The target is the type III-B CRISPR module-associated protein Cmr5 from Aliarcobacter butzleri.

Target sequence: MNNKNIEKLIPKAIDLLQKFPKEKVYQGYLASFGPTVITSGILQAVAFYSGDDKKKKVIKLMFDLIQDDLKTDKNTLLDFLKENDKYKDYAIKNKILEASIACKLAIRTFELKD

Starting nanobody, numbered sequentially along the chain: EVQLAESGGGLVEPGGSLRLSCAASGRVLIIPIMGWGRQAPGKQRELVATITYSGITNYVDSVKGRFTISRDNAKNTVYLQMNSLKPEDTAVYYCNAKYLDLAGQAYESWGQGTQVTVSS

Modelled complex:
């Protein structure tokens, strides 16, 4: 992962978070995403998050952040990863992880409710 | 720690204008959100305008159309152009920054404040 790539994503993550739900639970879900990828793999982590009403908002936030870079017309990150086994692409995995970290850092600057 | 230095307050007649400035200094990764709050006598401080690093703005209803927030990222400076000022705008105005330090931890800083008085 590249710290410069993460830093470049922070302003857009802040913008997306302006209209994102301001609940403390999302901070935890963003913090847990990277460890979930390490434990289970990227496809499994994204599928797991996509099956929960709140966790899927985290996946959509990350997808919205990098969708232009992924150059995809898919509506969800999960569908994108399944297409042509893109979940096996190390560069795509890194972009998703960088997005998760940028969102994790950005959400820290917001006041969040229980 | 980010230090915030406000300027531009003063006494003005109703309908007049003032421009506030605030420079941020200190070691930071980024200052994603800057803003202005105000505190009238006997009231709690309220945030009246915010601006993101990329320029997305938000205003409370009482100042929409009259106040314009802007920022210069190269100078880490935020501005508040206040037009059509009313006596109810009288308050101490405080610069605000929500920032990430070099370790990625989030902090909020407020300046010392600058007095704005709108009176005939």
């Amino acid at each position: 992962m590249n710290n410069k790539n993460i830093e470049k994503l922070i302003p857009k993550a802040i913008d997306l978070l302006q209209k994102f739900p301001k609940e403390k639970v999302y901070q935890g879900y963003l913090a847990s995403f990277g460890p979930t990828v390490i434990t289970s793999g990227i496809l499994q982590a994204v599928a797991f998050y996509s099956g929960d009403d709140k966790k899927k908002k985290v996946i959509k936030l990350m997808f919205d952040l990098i969708q232009d870079d992924l150059k995809t017309d898919k509506n969800t990150l999960l569908d994108f990863l399944k297409e042509n086994d893109k979940y096996k692409d190390y560069a795509i995995k890194n972009k998703i992880l960088e997005a998760s970290i940028a969102c994790k850092l950005a959400i820290r600057t917001f006041e969040l409710k229980d | 720690e980010v230090q915030l230095a406000e300027s531009g307050g003063g006494l003005v007649e109703p309908g007049g204008s003032l421009r506030l400035s605030c420079a941020a200094s200190g070691r930071v990764l980024i200052i994603p959100i800057m803003g202005w709050g105000r505190q009238a006598p006997g009231k709690q401080r309220e945030l009246v305008a915010t601006i993101t690093y990329s320029g997305i703005t938000n205003y409370v209803d009482s100042v929409k159309g009259r106040f314009t927030i802007s920022r210069d990222n190269a100078k880490n400076t935020v501005y508040l152009q206040m037009n059509s000022l009313k006596p109810e705008d009288t308050a101490v105005y405080y610069c605000n920054a929500k920032y990430l330090d070099l370790a990625g931890q989030a902090y909020e800083s407020w300046g010392q404040g600058t007095q704005v008085t709108v009176s005939s």

Every structure and every effect on binding described here comes from computation, not experiment.

## Round 1: position 54

Does changing S to D at position 54, in the binder's CDR2, weaken or strengthen its association with the target? It greatly weakens predicted binding, so the starting design remains the running best. S54 hydrogen-bonds to the target's D15, whereas the variant has no reliable placement. Putting one negative side chain beside another probably causes repulsion.

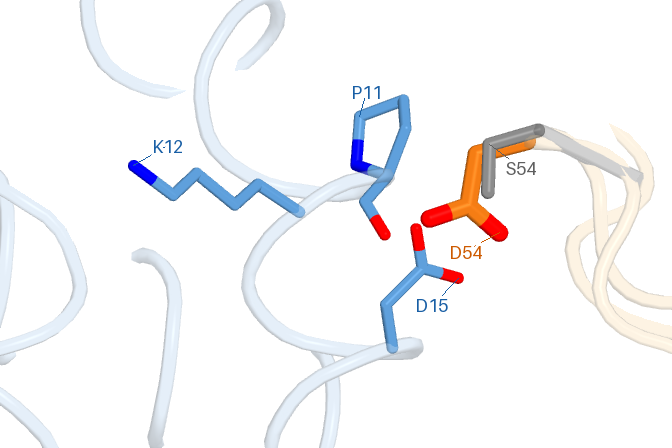
S to D at position 54, overlaid on the earlier pose near target P11, K12 and D15, with the old side chain gray, the new one orange and target residues blue. Dashes in these pictures mark polar contacts in a single prediction; the text counts only contacts that most of the models share.

## Round 2: position 29

Should L to F at position 29, in CDR1, be avoided? In this design, yes: predicted binding drops. L29 rests against the target's E7, and the larger phenylalanine reaches I10 as well. That added hydrophobic contact looks useful, so the contacts do not explain the loss.

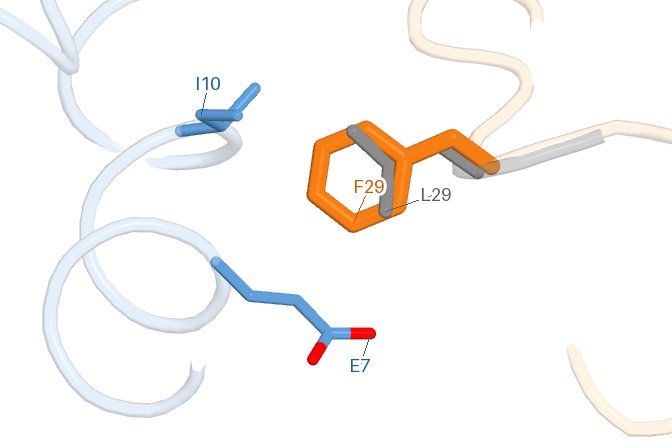
L to F at position 29, beside target E7 and I10.

## Round 3: position 29 again

Is the binder improved by L to E at position 29? It appears not; predicted binding is far worse, and the modelled pose becomes uncertain. Leucine offers an uncharged surface to the target's E7, while glutamate likely brings two negative charges together.

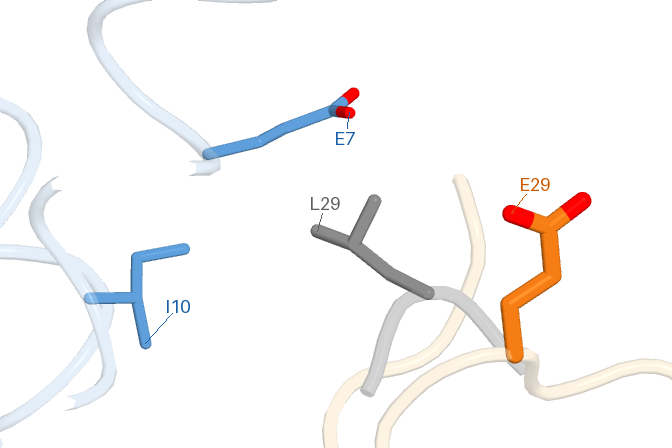
L to E at position 29, overlaid on the earlier pose near target E7 and I10.

## Round 4: positions 54, 58 and 104

Would you agree that S to R at position 54, N to D at position 58 and G to L at position 104 make a better binder? The prediction disagrees: binding is far worse, with no dependable pose. Originally, S54 bonds to the target's D15, N58 grazes Q18, and G104 in CDR3 makes a backbone hydrogen bond to R108. Arginine might seem a natural partner for D15, but the target's K12 is also close. The blame cannot be assigned to any one change.

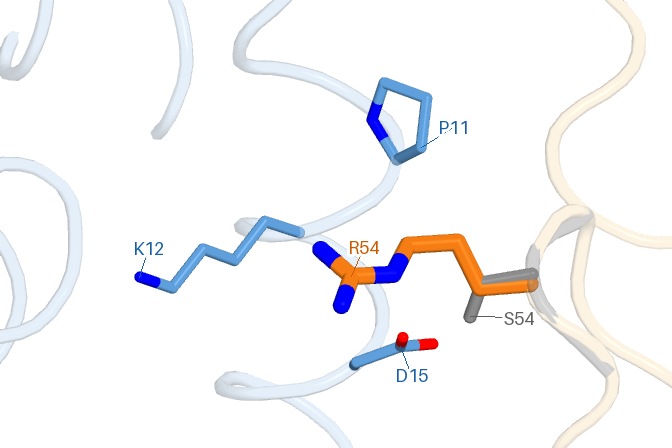
S to R at position 54, near target P11, K12 and D15.

## Round 5: positions 32, 54 and 104

Do P to L at position 32, S to D at position 54 and G to A at position 104 weaken or strengthen the association? They weaken it sharply in the prediction, leaving the binder's position unresolved. P32 in CDR1 normally sits against the target's I14 and T109. Since D54 alone causes a large loss, this result says little about the other two changes.

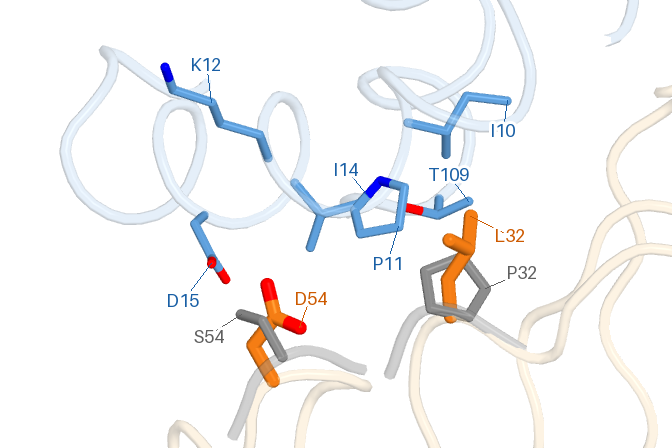
P to L at position 32 and S to D at position 54, near target I10, P11, I14, D15 and T109.

## Round 6: positions 29, 53 and 100

Should the combination of L to V at position 29, Y to L at position 53 and L to V at position 100 be avoided? Yes, predicted binding falls steeply, and no convincing complex emerges. In the running best, L29 meets the target's E7, Y53 covers P11, and L100 in CDR3 nestles against I10, L105 and T109. Each replacement is smaller, so together they may leave gaps along the target's helices.

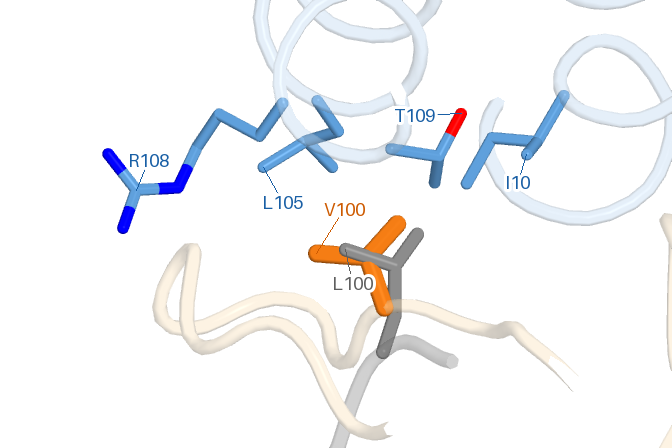
L to V at position 100, near target I10, L105, R108 and T109.

## Round 7: positions 33, 54 and 56

Is the binder improved by I to R at position 33, S to P at position 54 and I to V at position 56? It appears not; predicted binding is much worse, and the pose is unreliable. The original I33 touches F110 in a target loop, while S54 and I56 meet D15. Arginine puts charge at a hydrophobic contact, proline lacks serine's hydroxyl, and valine shortens the reach. Any of these could contribute.

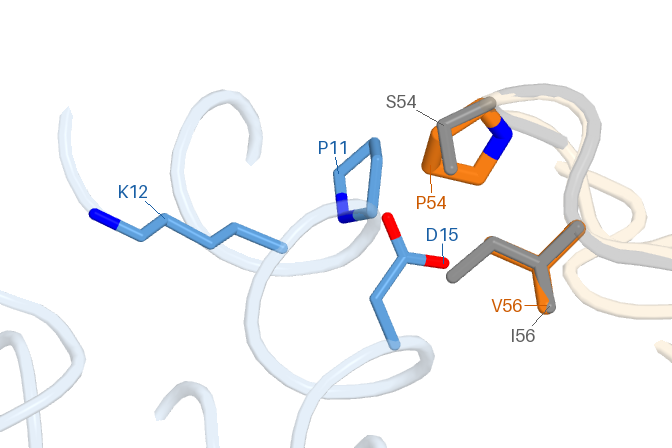
S to P at position 54 and I to V at position 56, overlaid on the earlier pose near target P11, K12 and D15.

## Round 8: positions 30, 56 and 105

Suppose someone says that I to F at position 30, I to L at position 56 and Q to F at position 105 beat the running best. Do you agree? The prediction does not: binding is far worse, with no trustworthy arrangement of the two proteins. Beforehand, the binder's I30 fits against the target's I10 and P11, its I56 lies on D15, and its Q105 only brushes R108. A ring at position 30 may be too bulky, but that change is not tested alone.

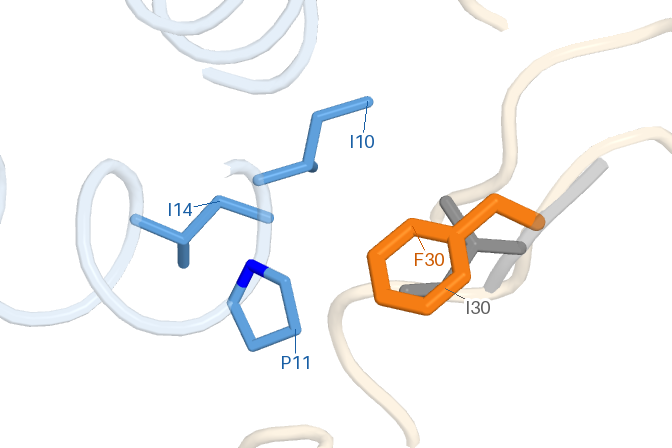
I to F at position 30, near target I10, P11 and I14.

## Round 9: position 104

Does G to Y at position 104 weaken or strengthen the association? It strengthens predicted binding, and this variant becomes the running best. Glycine offers only its backbone hydrogen bond to the target's R108. Tyrosine keeps that bond, lies against the target's E7 and L105, and hydrogen-bonds to E7. A broad ring tipped with a hydroxyl seems well suited to this partly hydrophobic, partly charged patch.

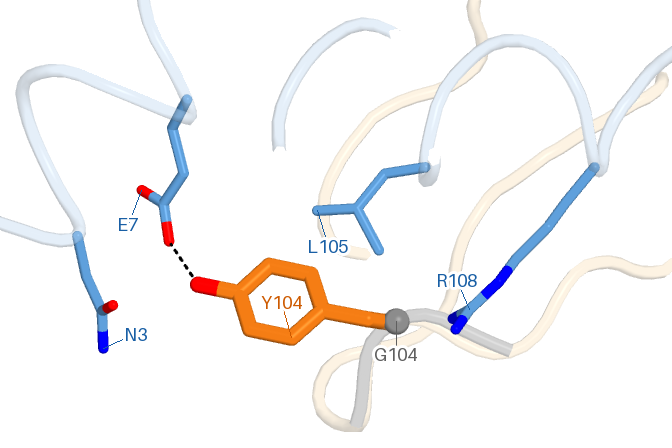
G to Y at position 104, near target N3, E7, L105 and R108.

## Round 10: positions 29, 32 and 53

Should L to F at position 29, P to Y at position 32 and Y to H at position 53 be avoided? As a set, yes: predicted binding drops below that of the running best. F29 adds the target's I10 to its E7 contact, Y32 reaches T109 where proline now touches only I14, and Y104 also gains I10.

However, H53 does not hold tyrosine's contact with the target's P11. The binder's I33 also leaves F110, and its T52 loses both I14 and the hydrogen bond to D15. These losses may outweigh the gains.

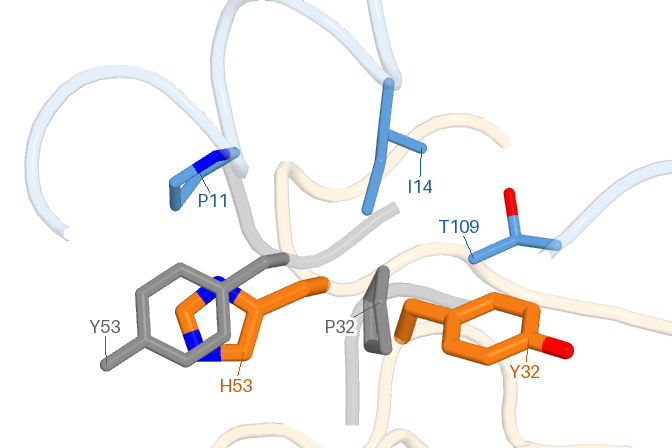
P to Y at position 32 and Y to H at position 53, near target P11, I14 and T109.

## Round 11: positions 30, 33 and 104

Is the binder improved by I to L at position 30, I to P at position 33 and Y to I at position 104? It appears not; predicted binding worsens greatly, and the docking becomes uncertain. Isoleucine cannot reproduce Y104's side-chain hydrogen bond to the target's E7. The other changes may disturb CDR1 where it meets I10, P11 and F110, but the effects cannot be separated.

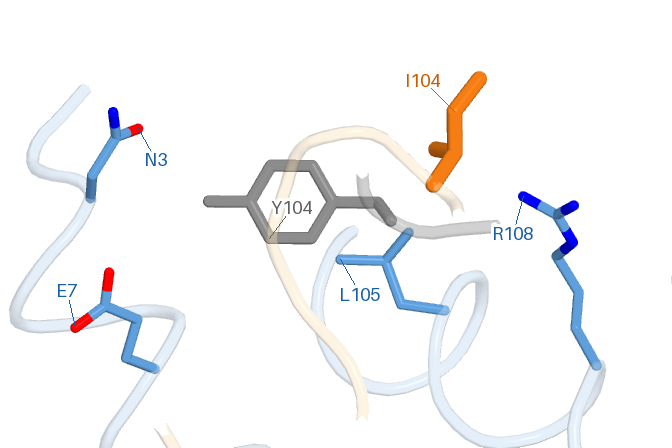
Y to I at position 104, near target N3, E7, L105 and R108.

## Round 12: positions 52, 53 and 54

Would you agree that T to H at position 52, Y to A at position 53 and S to V at position 54 improve on the running best? The prediction says otherwise: binding is far weaker, with no settled pose. T52 lies against the target's I14 and Q18, both T52 and S54 hydrogen-bond to D15, and Y53 covers P11. Removing those small hydroxyl side chains and the ring together probably undoes CDR2's fit to the helix.

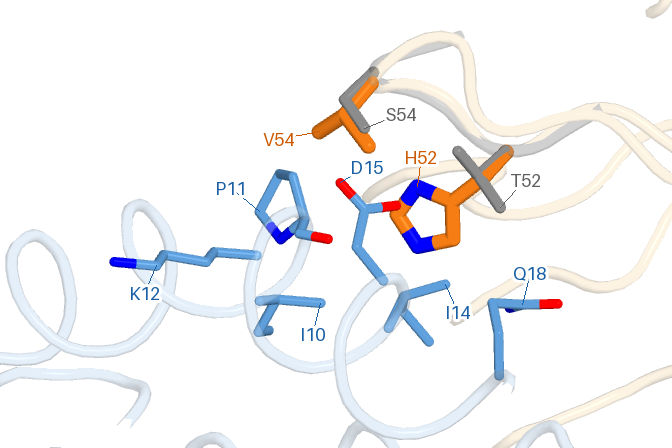
T to H at position 52 and S to V at position 54, overlaid on the earlier pose near target P11, I14, D15 and Q18.

## Round 13: position 29 alongside Y104

With Y104 in place, does L to F at position 29 weaken or strengthen the association? It weakens predicted binding, as in round 2. F29 again touches the target's I10 as well as E7, but this time the binder's L100 loses I10. The ring may be displacing a neighbour's contact.

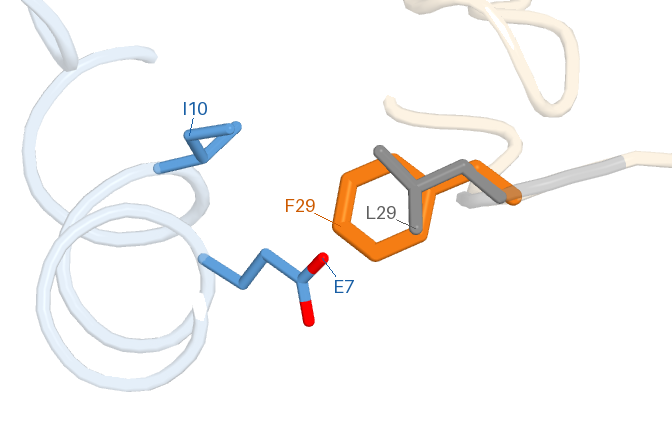
L to F at position 29, beside target E7 and I10.

## Round 14: positions 29, 30 and 32

Should L to F at position 29, I to L at position 30 and P to Y at position 32 be avoided? No, together they boost predicted binding, and all three are carried into the new running best. F29 gains the target's I10, L30 gives up I10 but keeps P11, and Y32 adds T109 to I14. As in round 10, the binder's I33 loses F110, and its T52 loses I14 and the D15 bond.

This variant differs from that one by having L30 and keeping Y53. Leucine may make room for F29, or the retained tyrosine on P11 may matter, but neither is isolated. A change that hurts alone can still belong to a favorable combination.

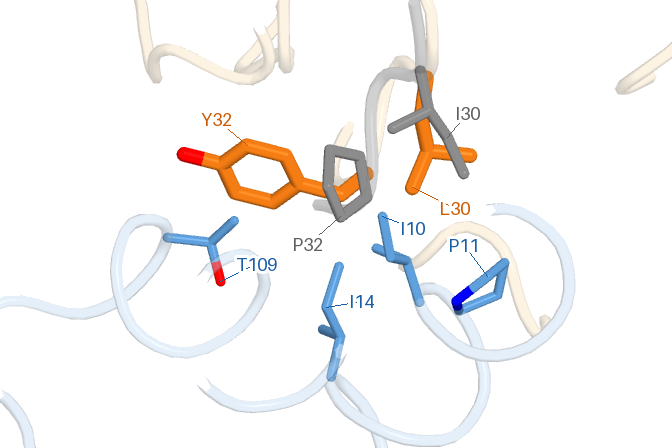
I to L at position 30 and P to Y at position 32, near target I10, P11, I14 and T109.

## Round 15: positions 32, 56 and 103

Is the binder improved by Y to N at position 32, I to Y at position 56 and A to I at position 103? It appears so; predicted binding rises, and this variant becomes the running best. N32 stays against the target's I14 and hydrogen-bonds to T109, where tyrosine simply rested. I56 has no consistent contact by this stage, whereas Y56 spreads over D15 and Q18. Position 103 only skims R108 either way.

Elsewhere, the binder's L30 regains I10 and its I33 meets T109 and F110, while S54 loses its D15 bond and L100 leaves T109. The new polar bond and ring contacts plausibly help, though the three changes share the credit.

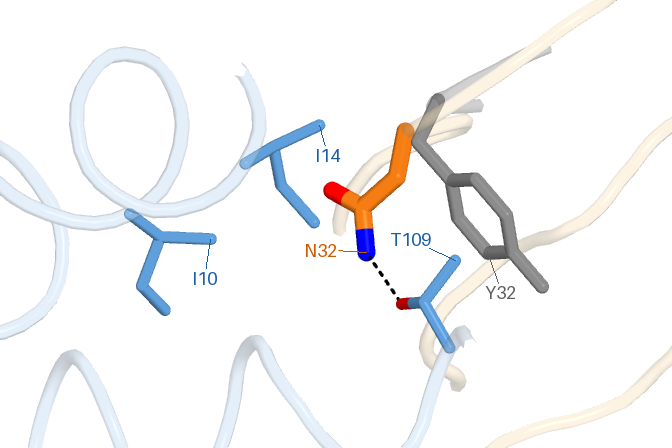
Y to N at position 32, near target I10, I14 and T109.

## Round 16: positions 54, 56 and 100

Suppose someone says that S to N at position 54, Y to W at position 56 and L to S at position 100 make a better binder. Do you agree? The prediction does not: binding is far worse, no credible pose is found, and the running best stands. S54 by now only grazes the target's P11, K12 and D15. Tryptophan may be too large for Y56's place on D15 and Q18, and serine gives up L100's hydrophobic contact with I10. The cause is not isolated.

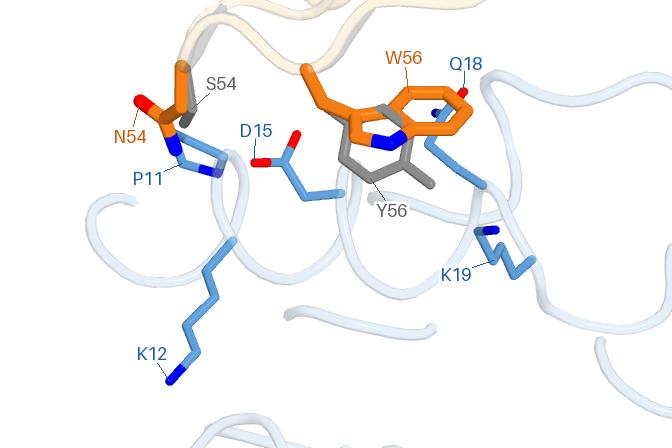
Y to W at position 56 and S to N at position 54, overlaid on the earlier pose near target K12, D15, Q18 and K19.

## What the target wants

The best design overall comes from round 15. It carries F29, L30, N32, Y56, I103 and Y104, has a confidently modelled interface, and is predicted to bind far better than the start.

Final sequence: EVQLAESGGGLVEPGGSLRLSCAASGRVFLINIMGWGRQAPGKQRELVATITYSGYTNYVDSVKGRFTISRDNAKNTVYLQMNSLKPEDTAVYYCNAKYLDLIYQAYESWGQGTQVTVSS

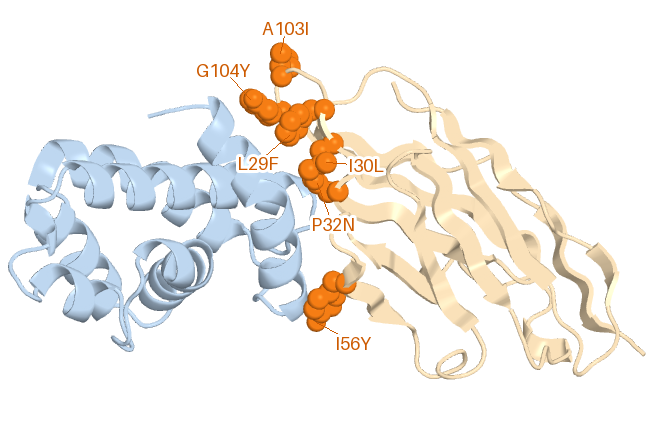
The whole final complex, with the target pale blue, the binder pale orange and the side chains that differ from the start shown as orange spheres.

The predictions favor hydrophobic cover for the target's I10, P11, I14 and F110, supplied by the binder's F29, L30, I33, Y53 and L100. Around that cover, they favor uncharged hydrogen-bonding side chains: N32 to the target's T109, T52 to D15 and N58 to Q18, with Y56 lying across D15 and Q18. In CDR3, K98 rests on the target's T109 and A106 on R108. Tyrosine at position 104 is the only change shown to help by itself, joining the target's E7 and L105 while keeping the backbone bond to R108.

The predictions argue against acidic residues at binder positions 29 and 54, which face the target's E7 and D15, and against F29 without accompanying CDR1 changes. Every variant that replaces S54, Y53 or L100 fares worse, so keeping them is the safer choice, although most of that evidence comes from combined changes.